# Fitting a nanobody to a CspA-family protein from Tardiphaga

An exposed β-sheet poses a mixed chemical problem. On this target, a CspA-family cold shock protein from Tardiphaga, the site combines aromatic rings, charged side chains and a glycine-rich loop. A binder has to cover the nonpolar surface without stranding polar groups away from water.

Target: MSDNLTNDGTVFIDGIQAGPVFYWLTLVEETGSVIAEGCISASEELMLRIAASEQVKLQLDEGPTFSLEIEGGASGTRWIRLSKL

Starting nanobody: QVQLQESGGGLVQPGGSLRLSCAASGFTVISNPMGWFRQAPGKEREFVAASDFSEGSTNYADSVKGRFTISTDNAKNTVYLQMNSLNSGDTAVYYCAALVPDSGSYSGPGGKLYWGQGTQVTVSS

In silico complex, binder last:
Amino acid sequence: MSDNLTNDGTVFIDGIQAGPVFYWLTLVEETGSVIAEGCISASEELMLRIAASEQVKLQLDEGPTFSLEIEGGASGTRWIRLSKL
Amino acid sequence: QVQLQESGGGLVQPGGSLRLSCAASGFTVISNPMGWFRQAPGKEREFVAASDFSEGSTNYADSVKGRFTISTDNAKNTVYLQMNSLNSGDTAVYYCAALVPDSGSYSGPGGKLYWGQGTQVTVSS
């Protein structure tokens, strides 16, 4: 049960605010650009937009912004990876 | 208490097969997002496979698609990763992971990520 970050966040697609998500993240030991892995949940519509885009960013609750990649999972909850911009 | 226990790792020849198991306690695998990840020495942990069995969805990393299959045995509350056609690039510690809601209440978007301790898979050359 290592370092978990769990809160609301905001997704940006192509630089435009796209909507809210909730995230569950485990911080990873930095060996490259990846800083965290975990899950997000959002509305089905937002998830489809995220999955269809290559320029997705996640801003942590009043915190920093990272590049977001979807790795797998169901439509309402997806496994993700966060990387340094 | 939520626990995940991986097993089934070992030494295997190239082209061989292994089945990994992830035995879960404290929650039901069919009701929660589950995933398999792996980490080779000196590399970042990478996604392998994910399933939400209640929705019947599965996803695989491109590097394992067609060779690996995620499944479950609900009676044993266990998730499996069947690994076929193994090669040296599959050598890693394999972890199972779950997103599990907080015990007792779902009044909000609560929950935690749980990770197993890992099981070593070594593909000898």
């Amino acid at each position: 049960m290592s370092d978990n970050l769990t809160n609301d966040g905001t997704v940006f697609i192509d630089g435009i605010q796209a909507g809210p998500v909730f995230y569950w993240l485990t911080l990873v030991e930095e060996t490259g650009s990846v800083i965290a892995e975990g899950c997000i949940s959002a509305s089905e519509e937002l998830m489809l937009r995220i999955a269809a885009s290559e320029q997705v960013k996640l801003q942590l609750d009043e915190g920093p912004t990272f590049s977001l990649e979807i790795e797998g999972g169901a439509s309402g909850t997806r496994w993700i990876r966060l990387s340094k911009l | 208490q939520v626990q995940l226990q991986e097993s089934g790792g070992g030494l295997v020849q190239p082209g061989g097969s292994l089945r990994l198991s992830c035995a879960a306690s404290g929650f039901t695998v069919i009701s929660n997002p589950m995933g398999w990840f792996r980490q080779a020495p000196g590399k970042e942990r990478e996604f392998v496979a994910a399933s939400d069995f209640s929705e019947g969805s599965t996803n695989y990393a491109d590097s394992v698609k067609g060779r690996f299959t995620i499944s479950t045995d609900n009676a044993k509350n266990t998730v499996y990763l069947q690994m076929n056609s193994l090669n040296s690039g599959d050598t890693a510690v394999y972890y199972c992971a779950a997103l599990v809601p907080d015990s007792g209440s779902y009044s909000g978007p609560g929950g935690k990520l749980y990770w197993g301790q890992g099981t070593q898979v070594t593909v000898s050359s």

Every structure and outcome here is computed, and none is measured. Numbering is sequential along each chain, and residues belong to the nanobody unless labelled as the target's.

In the starting model, Phe37, Ala97 and Leu113 rest against target Trp79, while Leu99 and Leu113 meet target Trp24. Each candidate is made from the best design so far and compared with it.

## Candidate 1

Asp52→Leu + Tyr114→Met likely disfavors complex formation strongly. Asp52 in CDR2 only grazes target Ala74, and Tyr114 in CDR3 has no stable target partner. The variant cannot be placed reliably, which these sparse contacts do not explain. Both mutations are dropped.

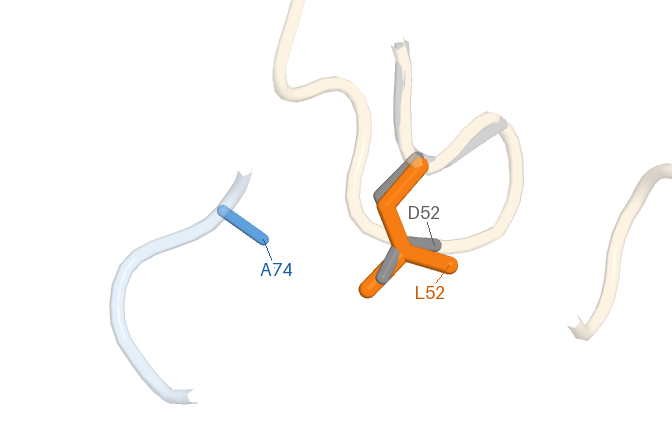
Asp52→Leu is overlaid on the earlier pose near target Ala74, with the old side chain gray, the new one orange and the target blue. Each close-up shows one of several predicted models, with close polar atoms joined by dashes; the description keeps to bonds found in a majority of the models.

## Candidate 2

With Ala50→Leu + Gly110→Ser applied, predicted binding is greatly reduced, and the starting design stays. Ala50 in CDR2 lies at the edge of contact with target Gly72, Gly73 and Trp79, and Gly110 in CDR3 brushes target Trp24. No convincing complex emerges. Either larger residue could cause crowding, but their effects cannot be separated.

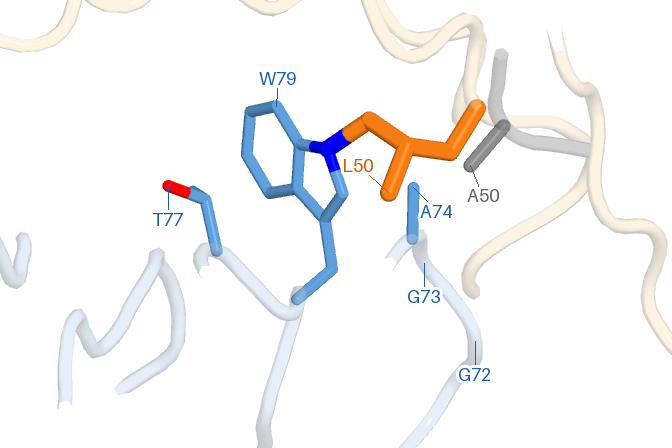
Ala50→Leu is shown with target Gly72, Gly73 and Trp79.

## Candidate 3

The Asn32→Gly + Lys112→Arg variant is predicted to bind better, and both mutations carry forward. Position 32 in CDR1 has no lasting target contact in either form, and Arg112 in CDR3 skims target Asn4 and Trp24 as lysine does. What changes is that Pro33 now meets target Trp79. A flexible glycine next door may let it settle there, though neither mutation is tested alone.

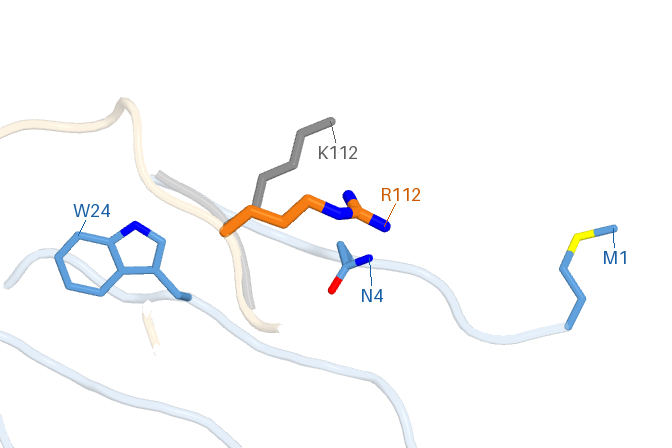
Lys112→Arg is shown with target Met1, Asn4 and Trp24.

## Candidate 4

For Ala98→Asp + Arg112→Gly, the prediction is much weaker binding, so neither is kept. Ala98 in CDR3 lightly touches target Trp79, and Arg112 lies near target Asn4 and Trp24. The variant has no dependable pose. A partly buried carboxylate or a loosened CDR3 could be responsible.

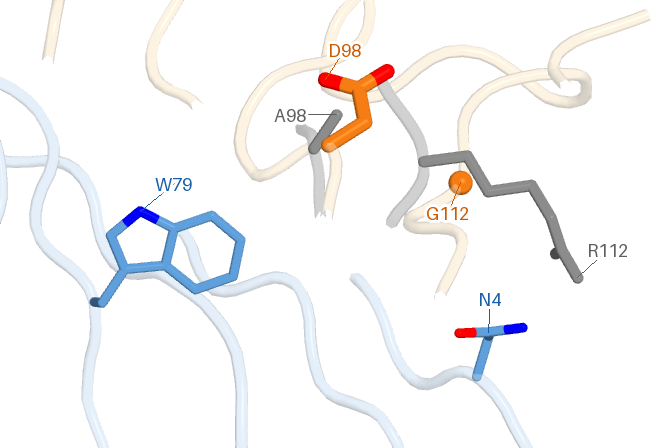
Ala98→Asp + Arg112→Gly is overlaid on the earlier pose beside target Asn4 and Trp79.

## Candidate 5

The Pro101→Phe variant outperforms the best design so far in predicted binding and replaces it. Proline at this CDR3 position makes no consistent target contact, whereas phenylalanine lies against target Trp24. The Gly108 backbone also gains a hydrogen bond to that tryptophan. The ring probably covers exposed indole surface, and removing proline may help the loop adjust.

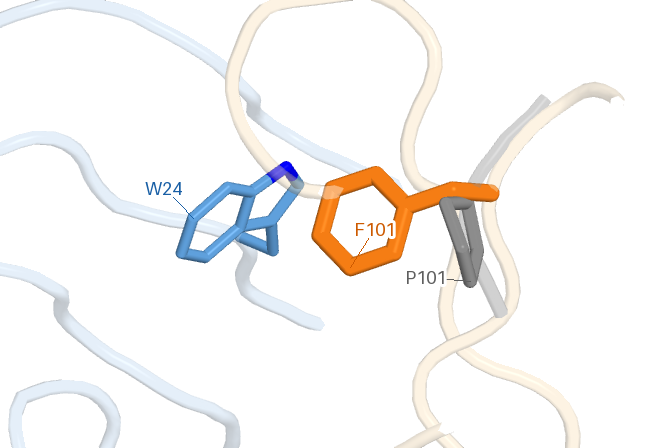
Pro101→Phe is shown with target Trp24.

## Candidate 6

Incorporating Pro109→Met is expected to leave affinity about the same. Proline in CDR3 already sits on target Phe22. Methionine keeps that contact and reaches target Thr6, but a hydrogen bond from the Leu113 backbone to target Asn4 disappears. Gain and loss may cancel, and Pro109 stays.

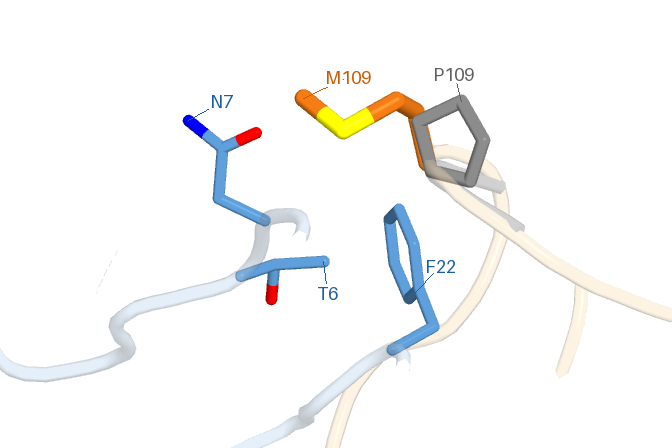
Pro109→Met is shown with target Thr6, Asn7 and Phe22.

## Candidate 7

Gly35→Ala + Glu55→Thr + Leu113→Val likely favors complex formation, and all three carry forward. In CDR1, the methyl of Ala35 turns a marginal contact with target Trp79 into packing. In CDR2, Thr55 gives up glutamate's hydrogen bond to target Ser75.

In CDR3, Val113 keeps both target tryptophans but loses target Leu25, Gly38 and the backbone hydrogen bond to target Asn4. The Phe47 backbone also loses its bond to target Glu71. A closer fit around the rings may outweigh these losses, although no single mutation can take the credit.

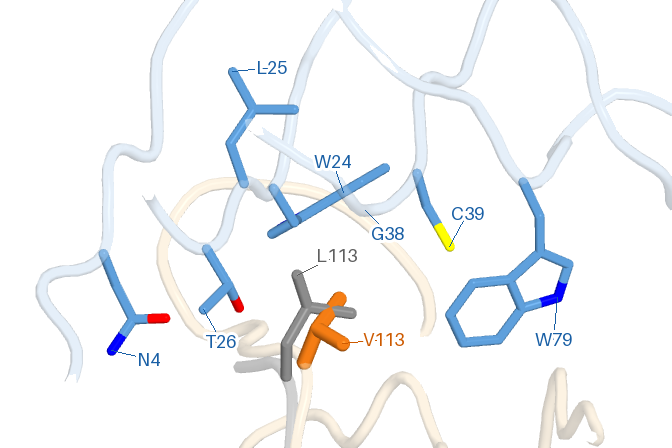
Leu113→Val is shown with target Asn4, Trp24, Leu25, Gly38 and Trp79.

## Candidate 8

With Pro33→Arg + Asn59→Leu applied, modelled binding falls sharply, and the pair is discarded. Pro33 rests on target Thr77 and Trp79. Asn59 in CDR2 lies along target Gly72 and Gly73, hydrogen bonding to the latter's backbone. No reliable pose remains, plausibly because leucine cannot make that bond and arginine brings bulk and charge to a compact contact.

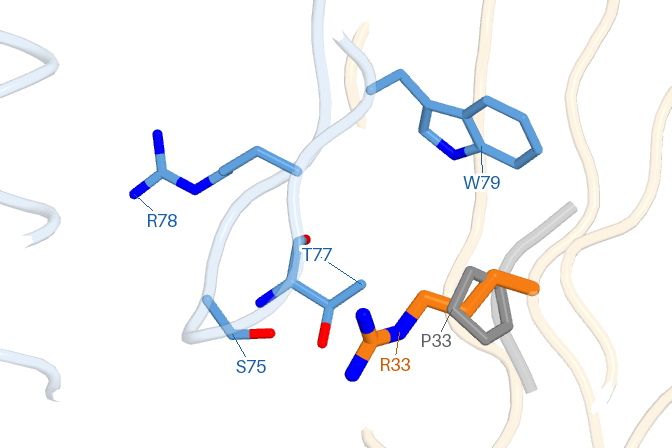
Pro33→Arg is overlaid on the earlier pose near target Thr77, Arg78 and Trp79.

## Candidate 9

The Gly111→Ala + Arg112→His variant is predicted to bind far worse and is set aside. In CDR3, Ala111 presses on target Trp24, which glycine only brushes, and His112 hydrogen bonds to target Asn4, where arginine now packs. However, framework Trp115 loses its hydrogen bond to target Thr26. The local gains may come at the price of shifting the loop.

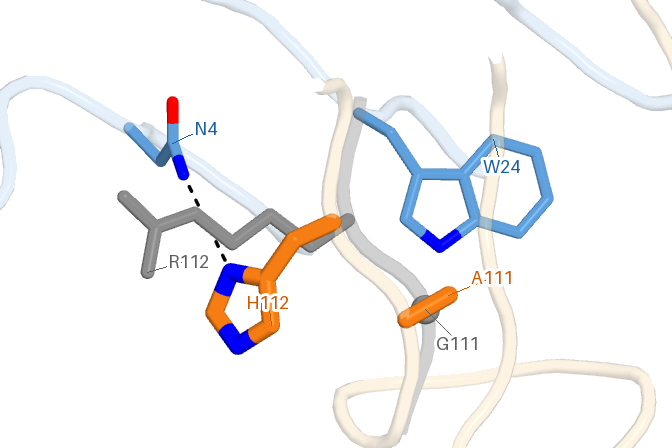
Gly111→Ala + Arg112→His is shown with target Asn4 and Trp24.

## Candidate 10

For Phe101→Val + Val113→Leu, computed binding is weakened, so Phe101 and Val113 remain. Leucine recovers target Leu25 and Gly38, and the Arg45 backbone gains a hydrogen bond to target Arg81. But Val101 loses contact with target Trp24, and the Gly108 hydrogen bond goes too. Undoing the gains of candidate 5 is a plausible cause, though leucine may contribute.

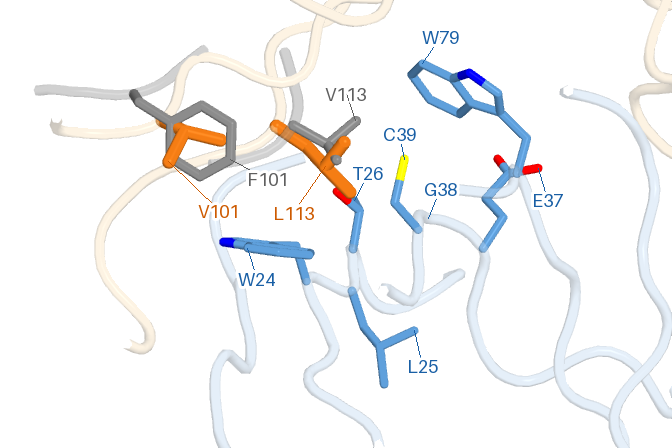
Phe101→Val + Val113→Leu is shown with target Trp24, Leu25, Gly38 and Trp79.

## Candidate 11

The Ala35→Val + Arg112→His variant falls far short of the best design so far in predicted binding and is dropped. Val35 still meets target Trp79, but Pro33 no longer does, perhaps displaced by the branched side chain. His112 only skims target Asn4 and Trp24. Glu44 loses target Val34, and the Trp115 hydrogen bond to target Thr26 is again absent.

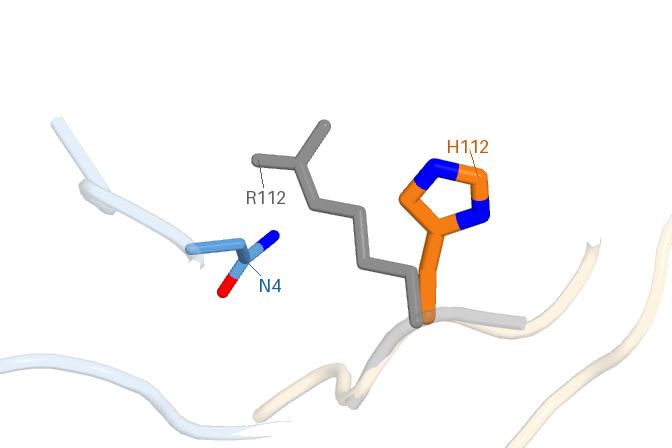
Arg112→His is shown with target Asn4.

## Candidate 12

Incorporating Ala97→Arg is expected to reduce affinity, so alanine stays. At the base of CDR3, arginine keeps the contact with target Trp79 and adds a salt bridge to target Glu37, while Phe37 gains target Glu71. In exchange, Glu44 leaves target Val34, and Trp115 loses both packing and hydrogen bonding with target Thr26. Accommodating arginine seems to cost more than the charge pair returns.

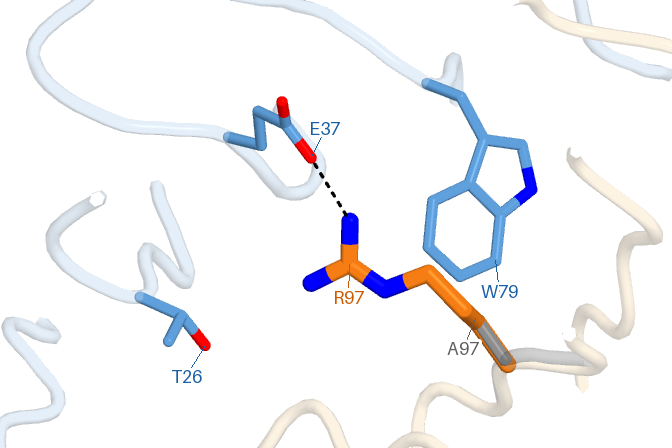
Ala97→Arg is shown with target Thr26, Glu37 and Trp79.

## Candidate 13

Ala50→Tyr likely disfavors complex formation by a wide margin and is not kept. Tyrosine lies against target Gly73 and Trp79, which alanine scarcely reaches, and the Arg45 backbone bonds to target Arg81. Yet Pro33 loses both target Thr77 and Trp79. The ring may act as a wedge, and limited room would also fit the leucine in candidate 2.

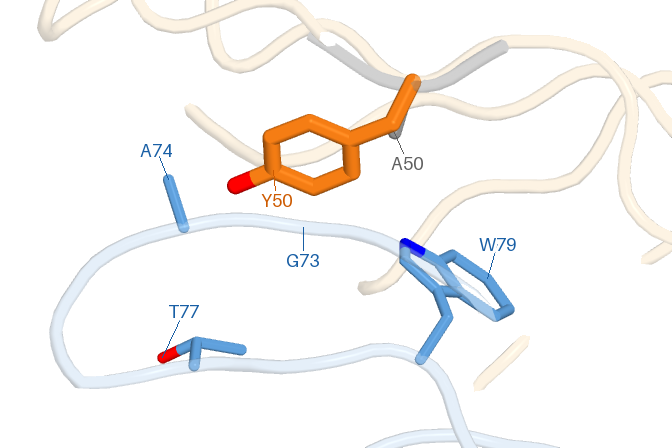
Ala50→Tyr is shown with target Gly73, Ala74, Thr77 and Trp79.

## Candidate 14

With Gly111→Ala applied alone, predicted binding is reduced, and glycine stays. The methyl firms up a faint contact with target Trp24 and nothing else is lost, so contacts do not explain the result. The loop may need a backbone shape that favors glycine. The larger drop in candidate 9 suggests that His112 adds its own penalty there.

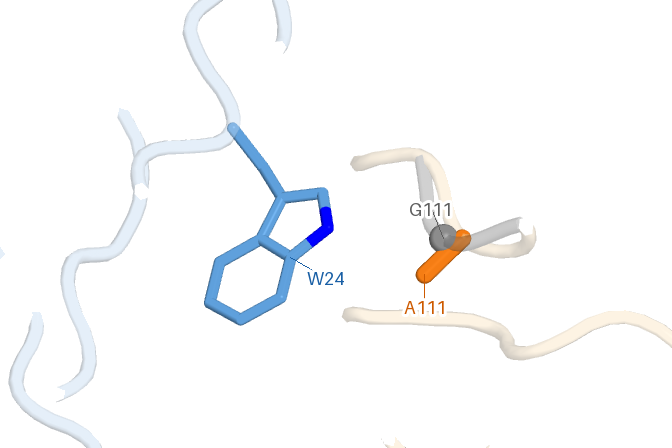
Gly111→Ala is shown with target Trp24.

## Candidate 15

The Ser57→Ile + Asn59→Ala + Phe101→Glu variant is modelled to bind far worse and is discarded. Ile57 in CDR2 makes fuller contact with target Ala74 than serine does. Ala59 still touches target Gly73 but loses the hydrogen bond and target Gly72. Glu101 leaves target Trp24, and Glu44 leaves target Val34. One added nonpolar contact apparently cannot repay these losses.

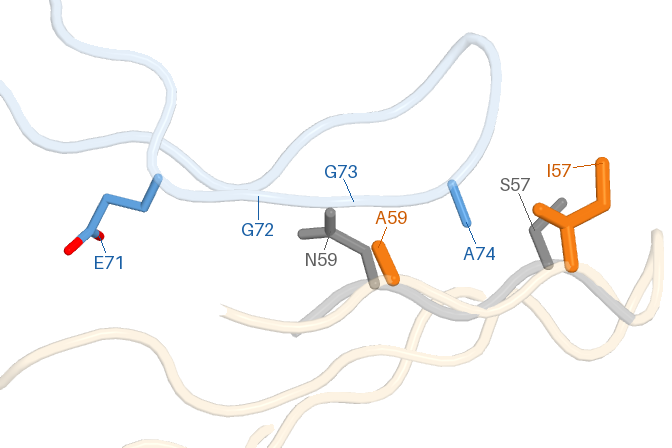
Ser57→Ile + Asn59→Ala is shown with target Glu71, Gly72, Gly73 and Ala74.

## Candidate 16

For Gly111→Lys, the prediction is greatly weakened binding, and the mutation is dropped. Glycine sits just within reach of target Trp24, whereas the lysine variant has no trustworthy placement. Since even a methyl is unfavorable here, a long charged chain is probably harder still to accommodate.

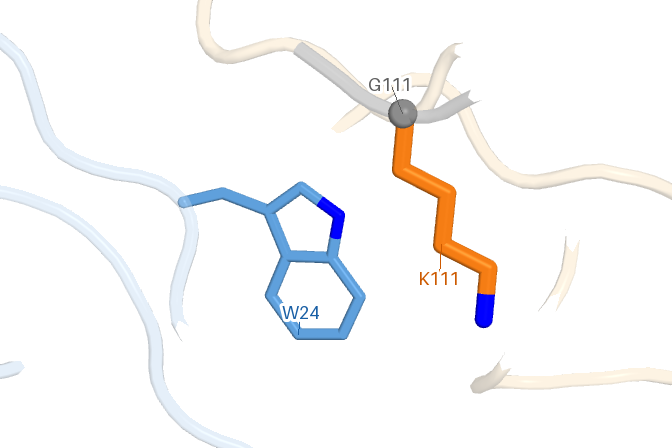
Gly111→Lys is overlaid on the earlier pose beside target Trp24.

## Candidate 17

The Asn59→Gln + Phe101→Gly + Gly111→Arg variant heavily underperforms the best design so far in computed binding and is set aside. With no dependable pose, the reasons are inferred. Glutamine may overshoot the backbone of target Gly73, Gly101 has no ring to offer target Trp24, and Arg111 adds bulk beside that same tryptophan.

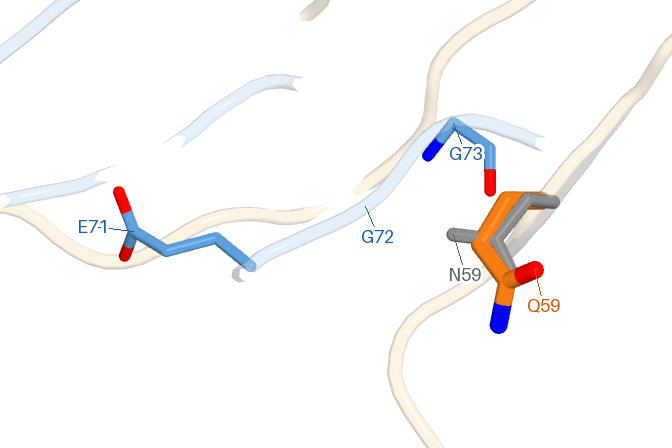
Asn59→Gln is overlaid on the earlier pose near target Glu71, Gly72 and Gly73.

## Candidate 18

Incorporating Gly111→Val is expected to reduce affinity severely, so glycine remains. Its light touch on target Trp24 gives way to a complex that cannot be modelled with confidence. Valine is neutral, so charge alone cannot explain this position. Restricted space or backbone geometry would fit alanine, valine, lysine and arginine alike.

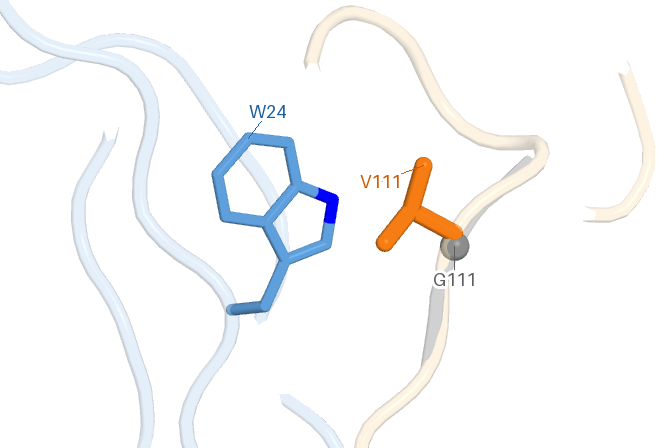
Gly111→Val is shown with target Trp24.

## What this target wants from a binder

The best design overall is candidate 7, which carries Asn32→Gly + Gly35→Ala + Glu55→Thr + Pro101→Phe + Lys112→Arg + Leu113→Val. It is predicted to bind far better than the start, with a confidently modelled interface.

Final nanobody: QVQLQESGGGLVQPGGSLRLSCAASGFTVISGPMAWFRQAPGKEREFVAASDFSTGSTNYADSVKGRFTISTDNAKNTVYLQMNSLNSGDTAVYYCAALVFDSGSYSGPGGRVYWGQGTQVTVSS

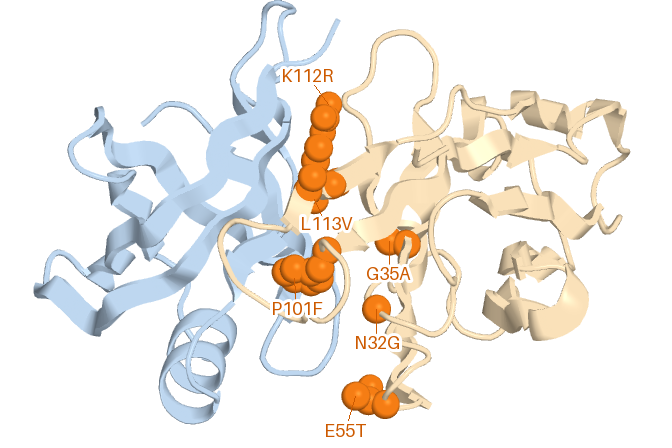
The final complex has the target in pale blue and the nanobody in pale orange, with side chains that differ from the start as orange spheres.

The predictions favor close nonpolar cover of the target's two tryptophans. Target Trp79 is met by compact Pro33, Ala35 and Ala97, together with Phe37. Target Trp24 takes Leu99, an aromatic ring at 101 and a backbone hydrogen bond from Gly108, while Val113 spans both indoles. Of the retained mutations, only Pro101→Phe shows its predicted benefit in isolation.

Around this center, the favored design keeps the short amide of Asn59 on the backbone of target Gly73 and the indole of Trp115 on target Thr26. Framework Glu44 and Arg45 form salt bridges with target Arg81 and Glu37, respectively. Phe47 covers target Glu71 and Gly72, Arg112 rests on target Asn4, and either proline or methionine at 109 serves for target Phe22.

The predictions argue against replacing Gly111, adding bulk at 50 or placing arginine at 97, and less directly against histidine at 112. They favor added contacts that leave the existing tryptophan packing and the hydrogen bonds of Asn59 and Trp115 intact.